Side-chain swaps in a minibinder against phosphoribosylanthranilate isomerase

The target was a bacterial N-(5'-phosphoribosyl)anthranilate isomerase, an enzyme of tryptophan biosynthesis. Its site comprised the exposed faces of neighboring helices and the loops beside them.

Target sequence: MRVKICGIRRPDDALTAARLGADAVGVLVGQLHPSAHFVSAADARAILATLPPFVSGVLVSHLSEPSALLALINQVRPAAVQIHSPMAVDAVAQVRRLHPGLTLIKAVHCDQADPVALVERYAAVVDGVVADSSNPSTGQVGGTGLTHDWNQTARLVQQSSTPVLLAGGLNPDNVRQAIARVNPWGVDVNSGVKGSDGFQCLKRMAEFIALAKSDEGRNNQPSQRR

Starting binder, 84 residues: GYEEMEKLLVAKLLEAAEEYLVGDFKGFVKSFAKAFANVVLDDLLEYFEKKGRPPTDAEFQAFKEEEGANFLEDIKMYKKLWDQ

Predicted starting complex, target first:
Amino acid sequence: MRVKICGIRRPDDALTAARLGADAVGVLVGQLHPSAHFVSAADARAILATLPPFVSGVLVSHLSEPSALLALINQVRPAAVQIHSPMAVDAVAQVRRLHPGLTLIKAVHCDQADPVALVERYAAVVDGVVADSSNPSTGQVGGTGLTHDWNQTARLVQQSSTPVLLAGGLNPDNVRQAIARVNPWGVDVNSGVKGSDGFQCLKRMAEFIALAKSDEGRNNQPSQRR
Amino acid sequence: GYEEMEKLLVAKLLEAAEEYLVGDFKGFVKSFAKAFANVVLDDLLEYFEKKGRPPTDAEFQAFKEEEGANFLEDIKMYKKLWDQ
């Protein structure tokens, strides 16, 4: 199982995530106001520049305007971009055209009316999607909405022509259940591995990554083939 | 303040890439110049906010020269891809 640790704000946390076995590190870049989860473009570039080989640095952007995203890409120099916004398909296509070697991931929300149709609109212009199940607009509290979203994400995984990553509300206590139910290409975690100080907690990251990558009673049953 | 610094920076970026302000690419160059200026100016001002002082005029002039060159390199790359 591939693991992305998102919301990294410090170089040392990026390096720790990488050493613990994360496949990707995500940094959120914001221009309007620094927040607990957002860094400047310059800080994002410095964080991602520390990553060792085979660990992908991911720029997470909430910008909908393609010129604004292009400006961030050029300053941050990421290996991948996660477009966490309602950016139109033709705008995403422009970003693809102007950065043909860049991995593009589009975030989609699984409470949409037809998430498979939405994903297929983007499939020609991205390399994967992130199914984000943390939208509070459902009115769900305490995880019943999360279980409902996992069932819909599982259908998306089965029906999508592009890799689907699972995000939203994941933590060490639920990641194995989420993987078993959804069978995603990978998992993406943010707040679920943070401590009370708002930064990544070593213990929680280690637990999350180990549980996500555990093959105990898992999947393939490689000794069994029928 | 910020609006004046943005206007001066955008003017520098467009001057650096003046030869690329042609055809259907012109609109892209202008839109990208504004976006580019906002990103790099926000980073500059955050850096000096942490220092506890604004940039000097000399620091801002050097910044504009550096970002003008960076912008031109980006525009050259995009022009090649735009023509494909």

All structures and outcomes here reflect a computational prediction of the interface, and none was measured in a laboratory.

At the start, the binder's second helix ran from target L70 and L98, across A71 and Q75, to the target segment S40 to D43. Its third helix met target N74 and the stretch R97 to P100. Each candidate was built from, and compared with, the best design so far, called the template.

The first candidate, V40N with D42H, was a far poorer predicted binder. Binder V40 had rested against target Q75, while binder D42 had no consistent partner. Losing the nonpolar valine may have mattered, but the candidate could not be placed reliably on the target.

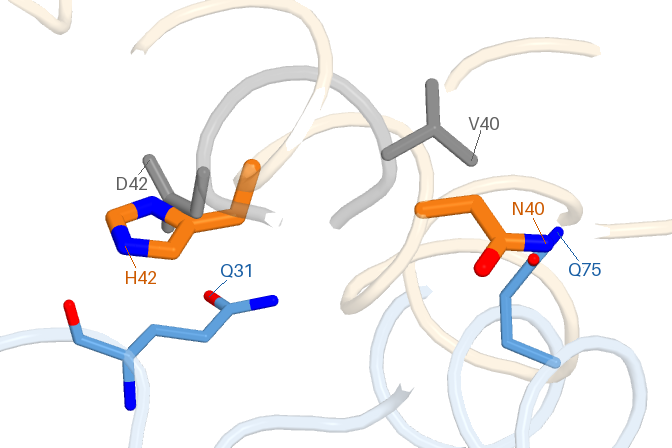
Binder swaps D42H and V40N are overlaid on the template pose near target Q31 and Q75, with old side chains gray, new ones orange and target residues blue. Dashes in these pictures mark polar contacts in a single prediction; the text counts only contacts that most of the models share.

D43I was predicted to strengthen binding greatly and entered the template. The binder's aspartate, on the second helix, had touched target A42 and hydrogen-bonded to the backbone of A41 and A42. Isoleucine gave up those bonds, kept the A42 contact and reached target Q75. Nonpolar packing probably suited this alanine-lined spot better than a carboxylate, which is costly to remove from water.

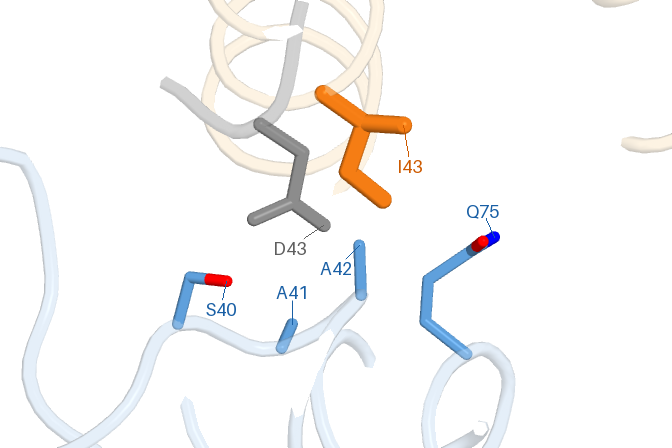
Binder swap D43I is shown with target S40, A41, A42 and Q75.

Together, S31Y, A35T and E46L were strongly disfavored by the calculation. Binder S31 had hydrogen-bonded to target S67, binder A35 had packed against that same serine, and binder E46 had bonded to target S40. No dependable pose emerged, so crowding around target S67 remained only a possible explanation.

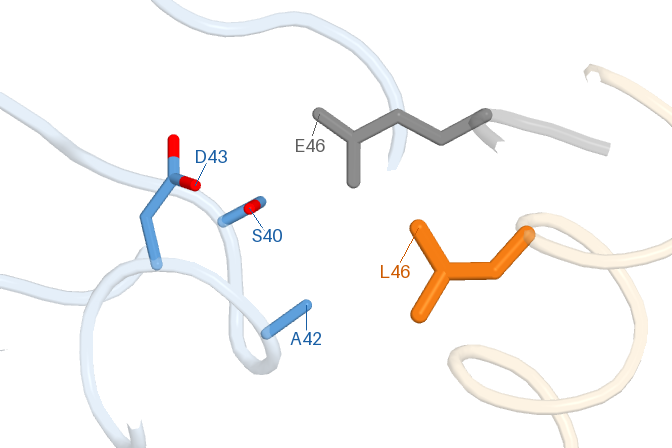
Binder swap E46L is overlaid on the template pose beside target S40, A42 and D43.

The pair F32D and V39Y was predicted to be severely damaging. Binder F32 had covered target L70 and A71, and binder V39 had nestled against target A71, L72 and Q75. The new contacts were unresolved, but either a charge or a bulky ring could have disrupted this largely nonpolar center.

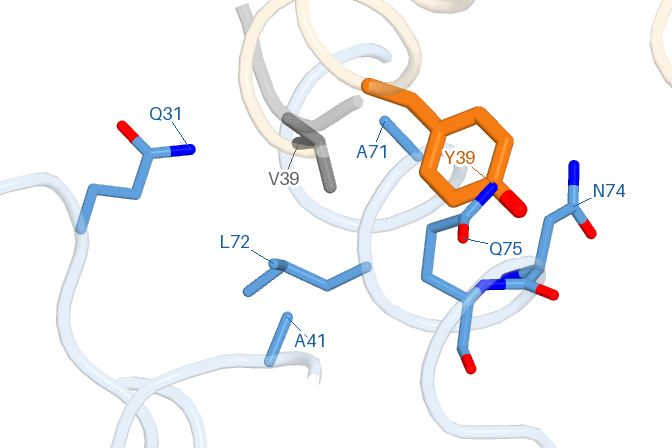
Binder swap V39Y is overlaid on the template pose among target A71, L72, N74 and Q75.

A candidate carrying F32E, F36L and E46L was a much poorer predicted binder, with no trustworthy placement. An acid again replaced the binder ring over target L70 and A71, and leucine could not keep the hydrogen bond to target S40. Binder F36 had only grazed target A71 and Q75. No swap could be blamed individually.

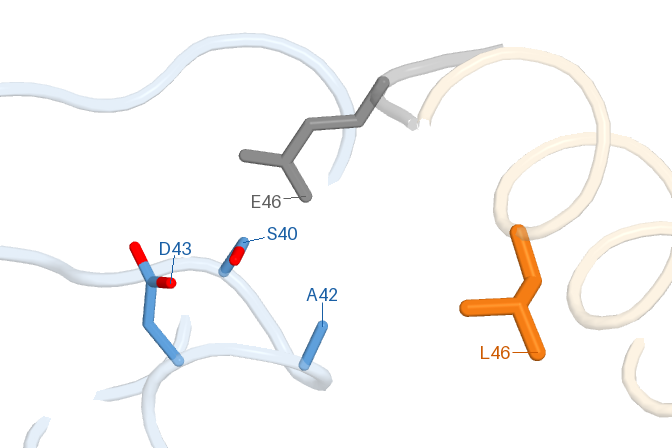
Target S40, A42 and D43 are drawn around binder swap E46L, overlaid on the template pose.

E46N, D74N and Y78F were predicted to weaken binding sharply. On the third helix, binder Y78 had hydrogen-bonded to target N74 and H99 and packed against L98 and H99. Phenylalanine, lacking the hydroxyl, retained only the L98 contact. The binder's new N74 still bonded to target N74, but binder N46 scarcely reached target S40. The lost hydrogen bonds were a likely cost, which an added contact between binder A35 and target A68 did not offset.

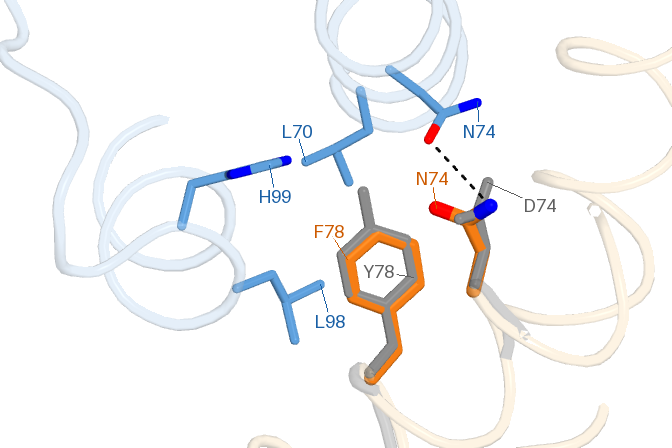
Binder swaps Y78F and D74N are shown with target L70, N74, L98 and H99.

The calculation heavily disfavored F28Y with D42L and L81G. In the template, binder F28 lay against target L70 and L98, binder D42 against target L32, and binder L81 against target L98 and P100. The candidate's pose was uncertain. Glycine removed a packing side chain and may have loosened the third helix, while tyrosine brought a polar hydroxyl toward the target leucines.

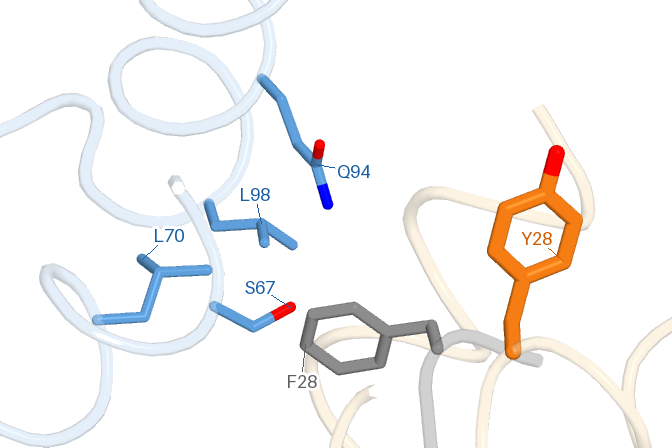
Binder swap F28Y is shown with target S67, L70, Q94 and L98.

Combining A35L, M77Q and Y78V gave a far poorer predicted binder that lacked a credible pose. Leucine may have been too large where binder A35 met target S67, and valine could not reproduce the hydrogen bonds of binder Y78. Binder M77 had merely brushed target H99, leaving little direct contact to lose.

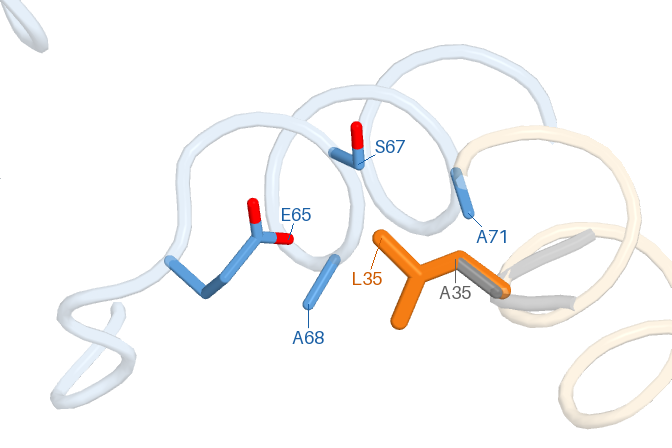
Binder swap A35L is overlaid on the template pose near target E65, S67, A68 and A71.

I43T, K50R and Y78R were predicted to be highly damaging as a set. Threonine offered less nonpolar surface where binder I43 had met target A42 and Q75, and arginine replaced the ring beside target L98 and H99 with a flexible, charged chain. Binder K50 had been in only marginal contact with target D43. Without a reliable pose, the cause stayed unsettled.

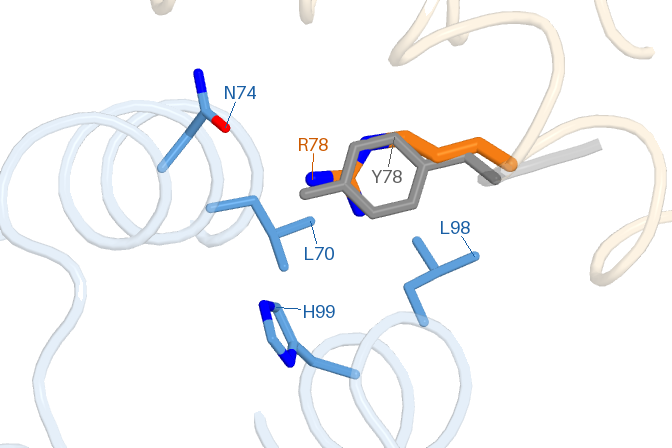
Binder swap Y78R is shown with target L70, N74, L98 and H99.

The candidate with E6Y, I43M and E46D was a better predicted binder and became the template. Binder M43 kept the contacts with target A42 and Q75 and added A41, plausibly through its longer reach. The shorter binder D46 lost the bond to target S40 and stayed near the like-charged target D43, with which binder K50 regained a salt bridge. Position 6, on the binder's first helix, made no lasting target contact before or after. The gain could not be assigned to one swap.

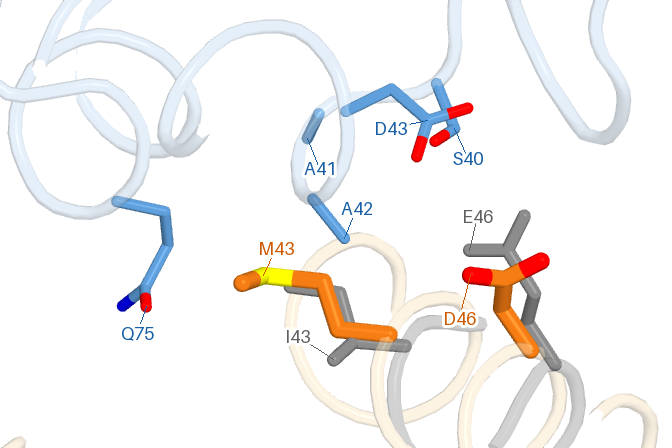
Binder swaps I43M and E46D are shown with target S40, A41, A42, D43 and Q75.

Y78W with D83N was predicted to weaken binding greatly. Tryptophan packed against target L70, L98 and H99 and bonded to the L98 backbone, but the tyrosine's bonds to target N74 and H99 disappeared. Binder L81 also left target P100, and binder W82 lost its backbone hydrogen bond to target R97, suggesting that the larger ring displaced the helix end. Binder position 83 lost only a faint contact with target R97.

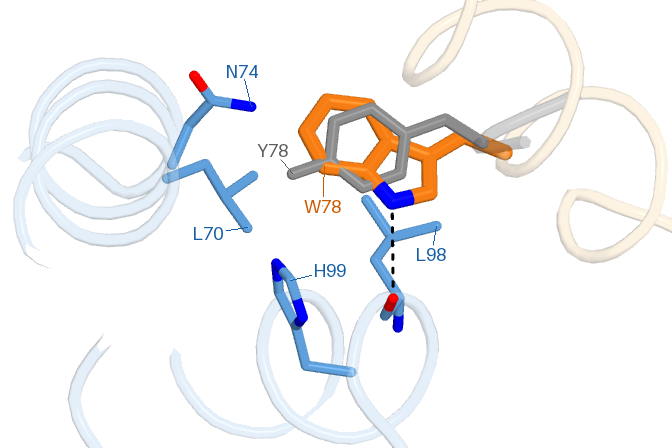
Binder swap Y78W is shown with target L70, N74, L98 and H99.

On its own, S31K was strongly disfavored by the calculation. The hydrogen bond to target S67 gave way to a glancing contact, and the binder shifted. Binder A35, L81 and W82 lost their contacts with target S67, P100 and R97, respectively. A small polar residue here apparently let both helices seat closely.

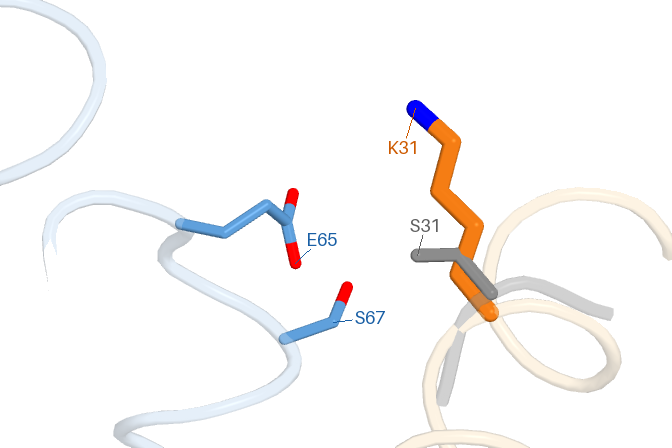
Binder swap S31K is shown with target E65 and S67.

F28Y, Y78K and W82K together made a much poorer predicted binder. The original binder residues had engaged target L70, N74 and R97 to H99. Exchanging aromatic rings for lysines probably sacrificed packing and brought positive charge near target R97, although the modelled complex was too uncertain to show this.

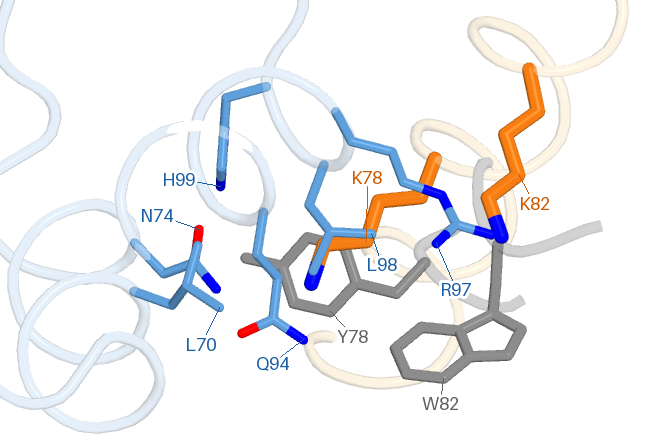
Binder swaps Y78K and W82K are overlaid on the template pose near target N74, R97, L98 and H99.

F36Y with D46E was predicted to be advantageous, and both swaps were carried forward. Restoring binder E46 recovered the hydrogen bond to target S40, despite the nearby negative charge of target D43. Binder Y36, like the phenylalanine before it, only skimmed target A71 and Q75. The recovered bond was the more visible explanation, but the swaps were not tested separately.

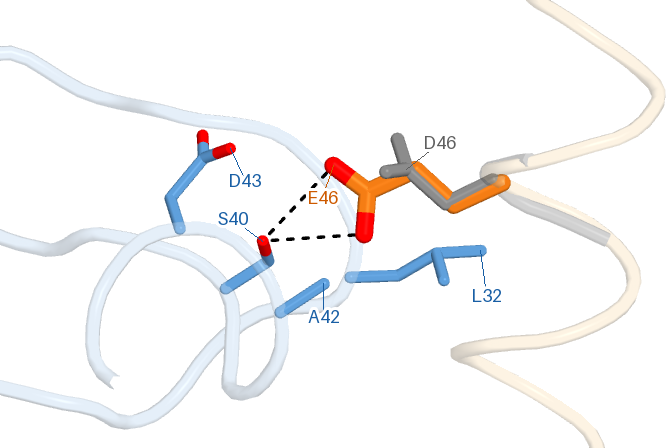
Binder swap D46E is shown with target L32, S40, A42 and D43.

The combination of F28A, E46R and Y78Q was predicted to be very damaging and yielded no reliable pose. It removed the binder rings that had covered target L70, L98 and H99, along with the glutamate bonded to target S40. Any attraction between the new arginine and target D43 evidently failed to compensate.

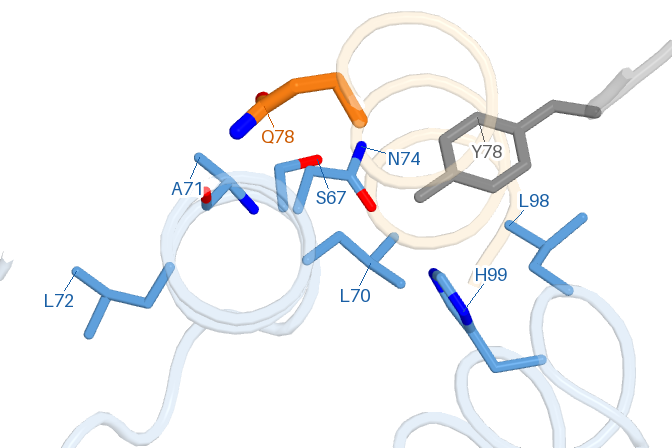
Binder swap Y78Q is overlaid on the template pose near target L70, N74, L98 and H99.

The best design overall differed from the start by E6Y, F36Y and D43M. It was a far better predicted binder than the start, and its interface was modelled with confidence.

Final binder: GYEEMYKLLVAKLLEAAEEYLVGDFKGFVKSFAKAYANVVLDMLLEYFEKKGRPPTDAEFQAFKEEEGANFLEDIKMYKKLWDQ

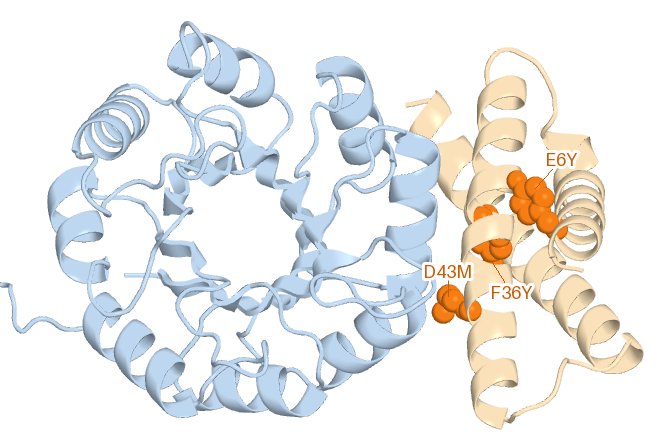
The whole final complex is shown with the target pale blue, the binder pale orange and the side chains that differ from the start as orange spheres.

Against this target, the predictions favored a nonpolar stripe on the binder's second helix, with F28 and F32 over target L70, A71 and L98, and V39 and V40 beside target Q75. Binder position 43 did best as isoleucine or methionine against target A42 and Q75, and D43I was the only gain traced to a single swap. Small residues, binder S31 and A35, were preferred opposite target S67. On the third helix, binder Y78 supplied both a ring and a hydroxyl for target N74, L98 and H99, supported by the hydrogen bond of binder D74 and the packing of binder L81. At the polar edge, the favored design paired binder E46 with target S40 and binder K50 with target D43.

The predictions argued against lysine at binder position 31 and aspartate at 43. Acids at 32, larger residues at 35, and every tested replacement of binder F28 or Y78 also appeared only in strongly disfavored candidates, though always alongside other swaps, so their individual costs remained inferences.